# Fitting a minibinder to a methyltransferase

An exposed β-strand poses two chemical problems for a binder. Its backbone needs hydrogen-bond partners in the proper register, while the surrounding side chains, some oily and some charged, need a complementary surface. The target here, a methyltransferase from unclassified Chloroflexota (possibly a single domain of the protein), offered such a strand flanked by helices.

Target sequence: MVHALKEAYRILTPNGTMMDMRPLSVDVPLEIIHTGGRDNAGMIDTSPGIEFDVAAEDAIASVLKEGLFFERNVENFDFTLFWKSIRAMQAYIEEKWKDDVIISEEVWRQAKKLLKMYRPQSKIRVGIQMKMGKYEKLG

Starting binder, 64 residues: RRRRIYFIFIFPGYDEYKLFRSRRFKPFPFDDEILEKIKDEIDENDDDVVFIMWDPGFYPDYLL

Structure prediction before any mutation:
Amino acid sequence: MVHALKEAYRILTPNGTMMDMRPLSVDVPLEIIHTGGRDNAGMIDTSPGIEFDVAAEDAIASVLKEGLFFERNVENFDFTLFWKSIRAMQAYIEEKWKDDVIISEEVWRQAKKLLKMYRPQSKIRVGIQMKMGKYEKLG
Amino acid sequence: RRRRIYFIFIFPGYDEYKLFRSRRFKPFPFDDEILEKIKDEIDENDDDVVFIMWDPGFYPDYLL
């Protein structure tokens, strides 16, 4: 991690900007949206990603402490993912989130029930919390 | 001189990263907010920019 941030420092011109984005390892609801509103099927456990989050934060703190970058701004924002079916969401997780999230059988069961209840206008919704930092090269 | 835009992708495993020079990244059909953040930062800076994309497998593919 620090090697990558030092490479960013090396390739930037003076006054160049390093910007980072990371999904946060906070538990988020798996929601079913439909014409009447949205229902919570249960929580997605994002705890498998915490060690990566800590390591990312420590790497950023290290390059700030070395005086390579100045922290200009840090903000949070959300982005939203949708799937039409359990199968589509499970395929996405297997490809993209395999080691990052845990979804219990109880949550899957509830999501399946709610999707079926509100067919054909139901979808799975997940809001992902993101952290973005803006850093200026020093030197 | 023209500014340069770079992407560094940092994968789970802590020792691996990839550096790309990119003129564009593939837009996400469901992820306008990430695209807007990147575009705003490009538009606001006259100098070189490096984007650090942590755990790129967590969200839709970027193709370079």

In the starting model, the binder's third strand paired with target residues Thr17 to Met21. Its first two strands met the target's N-terminal helix, and its helix lay against the target's sheet. Each variant was made from the template, meaning the best design up to that point. All structures were computed, and every effect reported reflects a prediction model's assessment of the interface rather than a measurement.

## Glu33Gln

Glu33, in the binder's helix, rested against target Phe77 and Phe79. With glutamine there, the modelled interface improved, and the variant became the template. Gln33 stayed against target Phe79 and hydrogen-bonded to the backbone of target Thr80. A neutral amide probably suited this aromatic patch better than a charge.

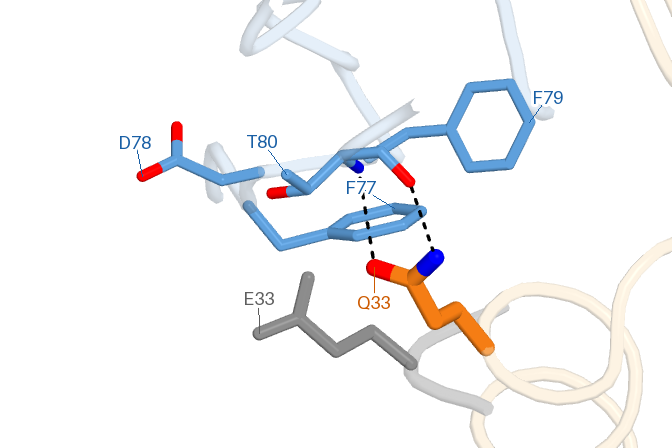
Glu33Gln, with the old side chain in gray, the new one in orange, and target Phe77, Asp78, Phe79 and Thr80 in blue. In every panel, a dashed line is a polar contact in that particular model; some don't hold up in repeat predictions, and the text doesn't count them.

## Val49Ile/Ile52Leu

In the binder's third strand, Val49 touched target Met19, and Ile52 touched target Leu5, Met18 and Asp20. The variant performed about as well as the template in silico and was not kept. Leu52 preserved the backbone pairing, while Ile49 only grazed the target.

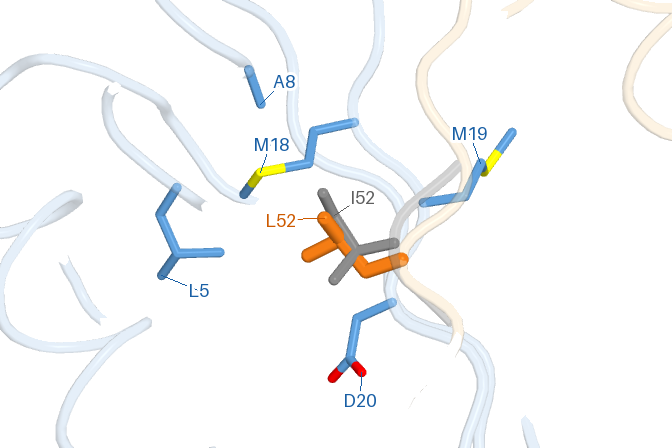
Ile52Leu beside target Leu5, Met18, Met19 and Asp20.

## Val50Leu/Trp54Val

On the same strand, Val50 contacted target Ala8, Ile11 and Leu12. Binder Trp54 lay among target residues including Met1, Leu5, Arg22 and Phe52, and hydrogen-bonded to target Asp20. This variant underperformed in silico. Both new residues made only marginal contact. Valine was probably too small to replace an indole, and leucine may have fitted poorly, but the effects were not separated.

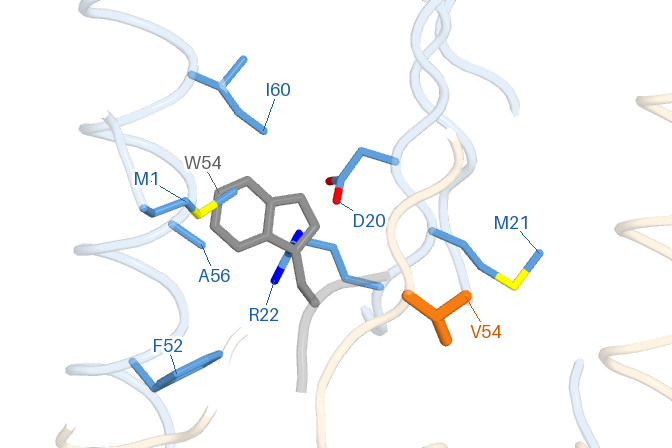
Trp54Val with target Met1, Asp20, Met21, Arg22 and Phe52.

## Phe51Thr/Trp54Phe/Asp61Glu

Besides Trp54, these mutations replaced binder Phe51, which touched target Met19, and the binder's loop residue Asp61, which formed a salt bridge with target Lys96. The modelled interface deteriorated sharply, and the binder could not be placed reliably. Reduced aromatic surface and loss of the indole hydrogen bond were plausible causes.

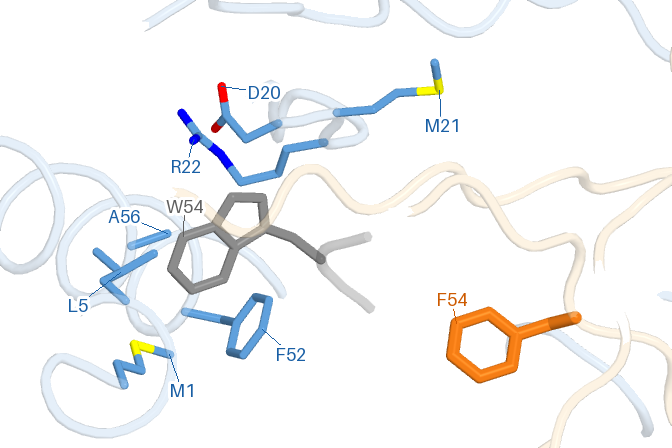
Trp54Phe, overlaid on the template's pose, near target Leu5, Asp20, Arg22 and Phe52.

## Ile34Glu/Ile52Leu

Ile34, in the binder's helix, lay against target Met21, Phe77 and Phe79, and was mutated along with the strand residue Ile52. The variant was predicted to bind far more weakly, with no dependable binding geometry. Since Leu52 had been tolerated earlier, suspicion fell on placing a carboxylate in a hydrophobic patch.

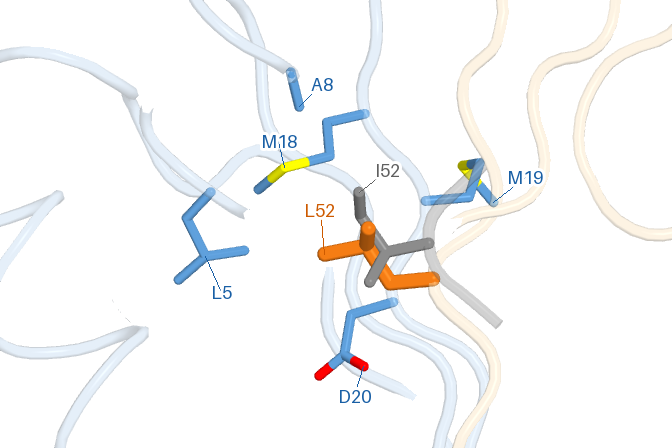
Ile52Leu with target Leu5, Ala8 and Met18.

## Lys37Ile/Phe58Asn

Lys37 of the binder's helix paired with target Glu75 and ran along target Met21, Phe77 and Met132. The binder's loop residue Phe58 contacted target Pro23, Trp97, Asp100 and Ile128. The variant greatly underperformed in silico, and its position was uncertain. Losing the salt bridge, the aromatic packing or both could have been responsible.

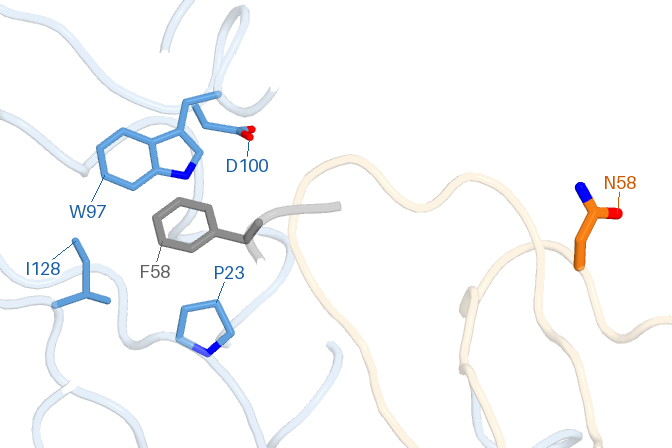
Phe58Asn, overlaid on the template's pose, near target Pro23, Trp97, Asp100 and Ile128.

## Val50Ala/Ile52Glu

Binder Val50 and Ile52 together made backbone hydrogen bonds to target Thr17, Met19 and Met21, and both contacted the target's N-terminal helix. The variant was expected to be a much weaker binder, and no reliable complex emerged. Alanine may have left a gap, while glutamate brought charge into largely nonpolar surroundings.

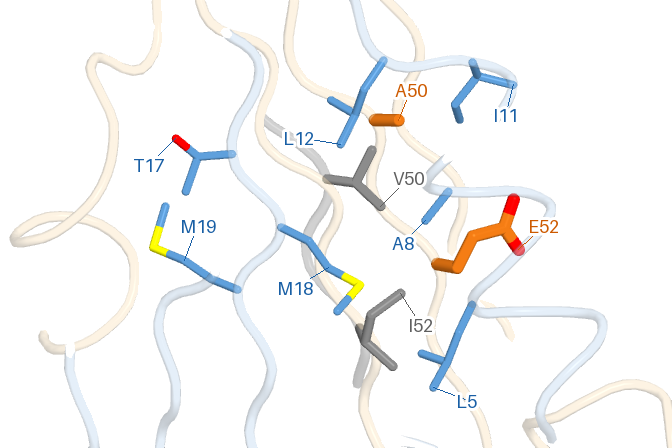
Val50Ala/Ile52Glu, overlaid on the template's pose, near target Leu5, Ala8, Ile11 and Leu12.

## Lys37Glu/Phe58Asp

Acidic residues replaced binder Lys37, the partner of target Glu75, and binder Phe58, which lay against target Pro23 and Trp97. The modelled interface deteriorated greatly. Glu37 retained contact only with target Phe77, and Asp58 had no persistent partner. Repulsion from target Glu75 and Asp100 may have compounded the lost packing.

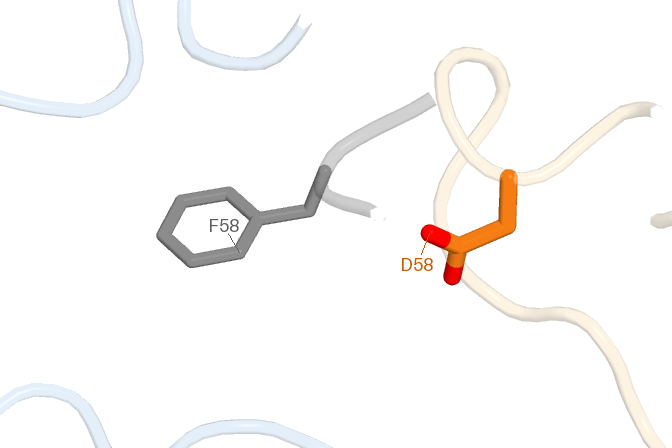
Phe58Asp, with the template overlaid on the variant's pose.

## Ile52Glu

Binder Ile52, next to target Leu5, Met18 and Asp20, was now mutated alone. Predicted binding was far weaker, and the binder could not be positioned with confidence. Glutamate was therefore sufficient for a large loss without Val50Ala, probably because burying a carboxylate near another acid is costly.

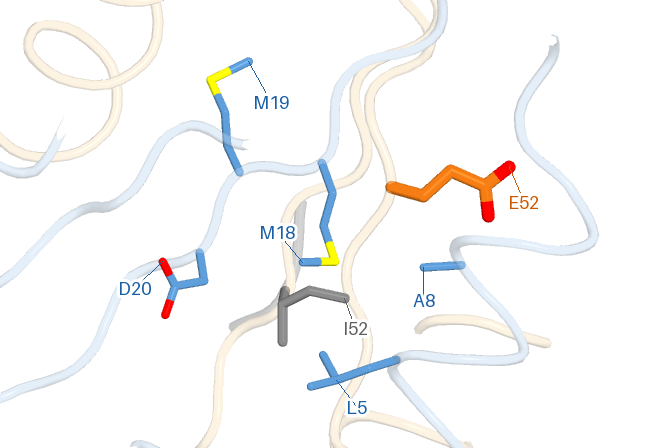
Ile52Glu, overlaid on the template's pose, near target Leu5, Met18 and Asp20.

## Phe51Pro/Ile52Leu

Binder Phe51 and Ile52 occupied the middle of the pairing strand, touching target Met19 and Leu5, respectively. The variant underperformed by a wide margin in silico and gave no trustworthy arrangement. Proline lacks an amide hydrogen and restricts the backbone, so it may have distorted the strand as well as removing a ring.

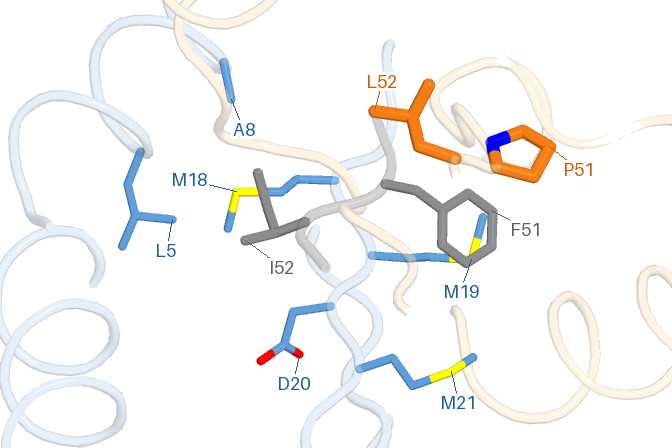
Phe51Pro/Ile52Leu, overlaid on the template's pose, along target Met18 to Met21.

## Ile52Leu

Leucine alone replaced binder Ile52 beside target Leu5, Met18 and Asp20. Predicted binding was essentially unchanged, and the template was retained. Leu52 kept those neighbors, although its backbone hydrogen bond to target Met21 was absent. This neutrality pointed to Ile34Glu and Phe51Pro as the damaging members of their pairs.

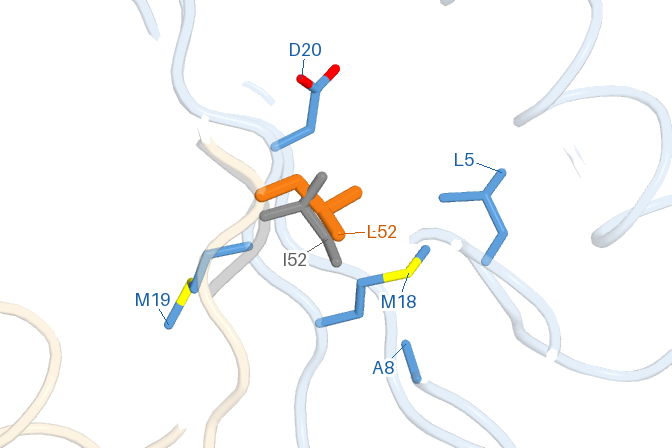
Ile52Leu among target Leu5, Ala8, Met18, Met19 and Asp20.

## Tyr6Trp/Val49Tyr

Tyr6, in the binder's first strand, touched target Ile11, while binder Val49 touched target Met19. The variant was expected to be a weaker binder. Trp6 still reached target Ile11, but Tyr49 lay against target Thr17, and binder Glu44 and Asn45 lost their polar links to target Lys134 and Thr17. Either larger ring could have disturbed the fit.

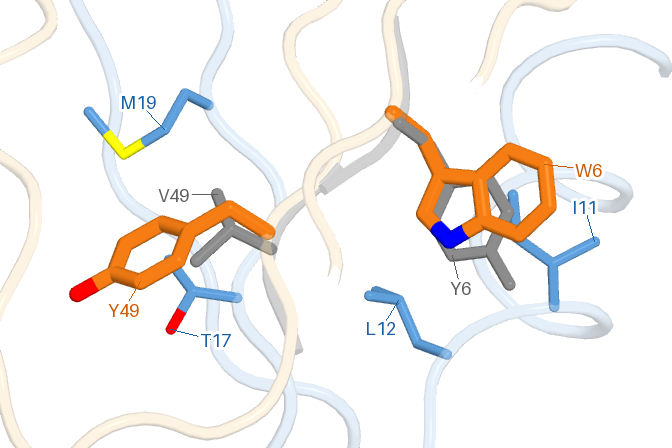
Tyr6Trp/Val49Tyr with target Ile11, Leu12, Thr17 and Met19.

## Tyr6Asp/Val49Ile

The same binder positions, facing target Ile11 and Met19, next received aspartate and isoleucine. The modelled interface was about as good as before, and the template stood. Both residues kept their partners, suggesting that position 6 did not require an aromatic ring.

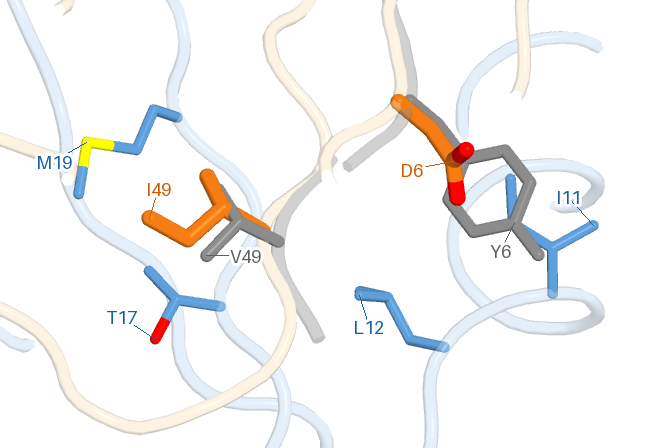
Tyr6Asp/Val49Ile with target Ile11, Leu12, Thr17 and Met19.

## Ile10Tyr/Gly13Arg/Ile52Leu

Ile10, in the binder's first strand, contacted target Ala4 and Phe52. The binder's loop residue Gly13 had no lasting contact, and Ile52 adjoined target Leu5. The variant outperformed the template in silico and replaced it.

Tyr10 hydrogen-bonded to the backbone of target Met1. Arg13 lay against target Phe52, bonded to the backbone of target Asp99 and formed a salt bridge with target Asp100. Because Ile52Leu alone was neutral, the gain probably arose from one or both of the other mutations.

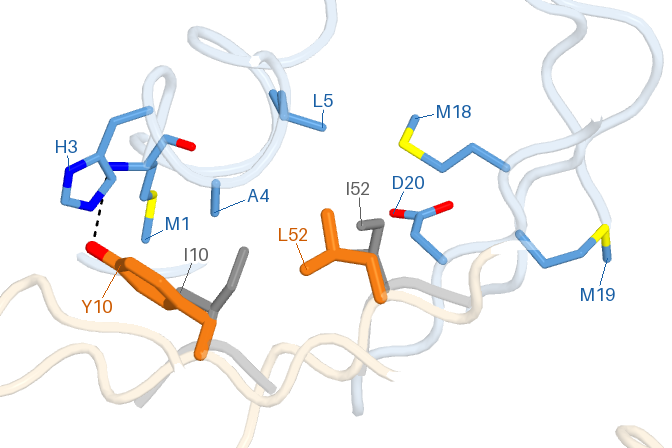
Ile10Tyr and Ile52Leu with target Met1, His3, Ala4, Leu5 and Asp20.

## Tyr17Lys

Tyr17, in the binder's second strand, covered target His3, Ala4 and Glu7. The lysine variant was predicted to bind more weakly. Lys17 retained these neighbors and added a hydrogen bond to target His3, so the contacts did not explain the decline.

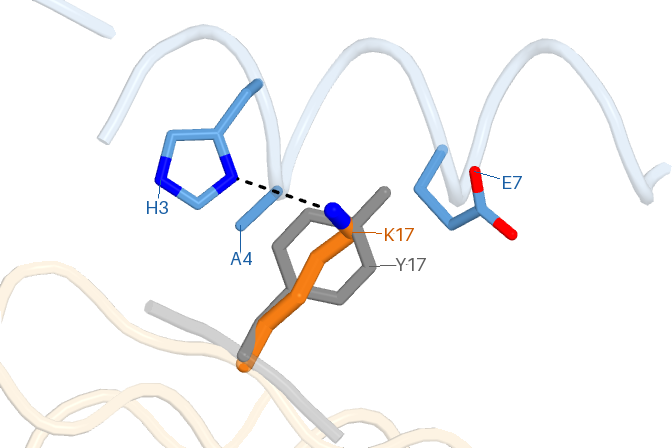
Tyr17Lys beside target His3, Ala4 and Glu7.

## Ile38Leu/Glu41Met

In the binder's helix, Ile38 only brushed target Met21, while Glu41 touched target Met19 and formed a salt bridge with target Lys134. The variant was predicted to bind more tightly and was kept.

Leu38 reached target Met19 and Met132. Met41 spread across target Met19, Asn73, Glu75, Met132 and Gly133, and binder Asp43 now paired with target Lys134. Fuller nonpolar coverage of the sheet was a likely benefit, although neither mutation was tested alone.

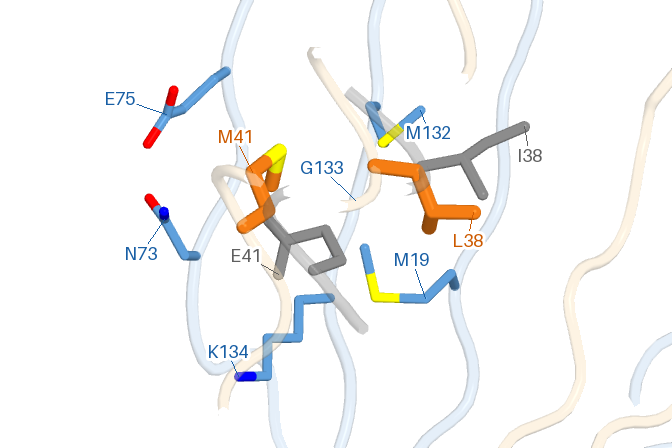
Ile38Leu/Glu41Met near target Met19, Met132 and Lys134, with the previous template overlaid on the variant's pose.

## Ile10Tyr/Gly13Arg/Glu33Gln/Ile38Leu/Glu41Met/Ile52Leu

The last variant, carrying these accumulated mutations, was the best overall. It far outperformed the starting design in silico, and its interface was predicted with confidence. Some earlier contacts did not persist, including the salt bridge of binder Arg13 and the hydrogen bond of binder Tyr10.

Final sequence: RRRRIYFIFYFPRYDEYKLFRSRRFKPFPFDDQILEKLKDMIDENDDDVVFLMWDPGFYPDYLL

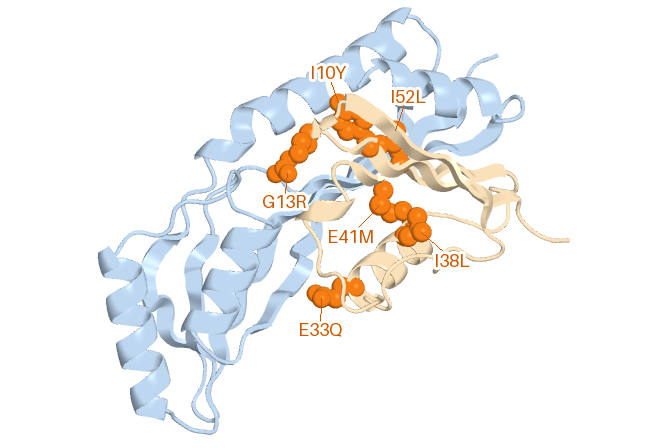
The final complex, with the target in pale blue, the binder in pale orange and the mutated side chains as orange spheres.

## What the target wants from a binder

The predictions favored a regular binder strand paired with target Thr17 to Met21, bearing Val50, Phe51, isoleucine or leucine at 52, and the large indole of Trp54. On the binder's helix, they favored neutral Gln33, hydrophobic Ile34, the Leu38/Met41 pair over target Met19 and Met132, and Lys37 opposite target Glu75. Binder Tyr17 and Phe58 supplied aromatic contacts on the flanks, and the Tyr10/Arg13 pair was also preferred. Many of these preferences were inferred from combined mutations.

The changes to avoid, according to the predictions, were carboxylates at binder positions 34 and 52, proline within the pairing strand, and lysine at 17. Variants that shrank Trp54, replaced Lys37 and Phe58 together, or enlarged positions 6 and 49 together were likewise disfavored.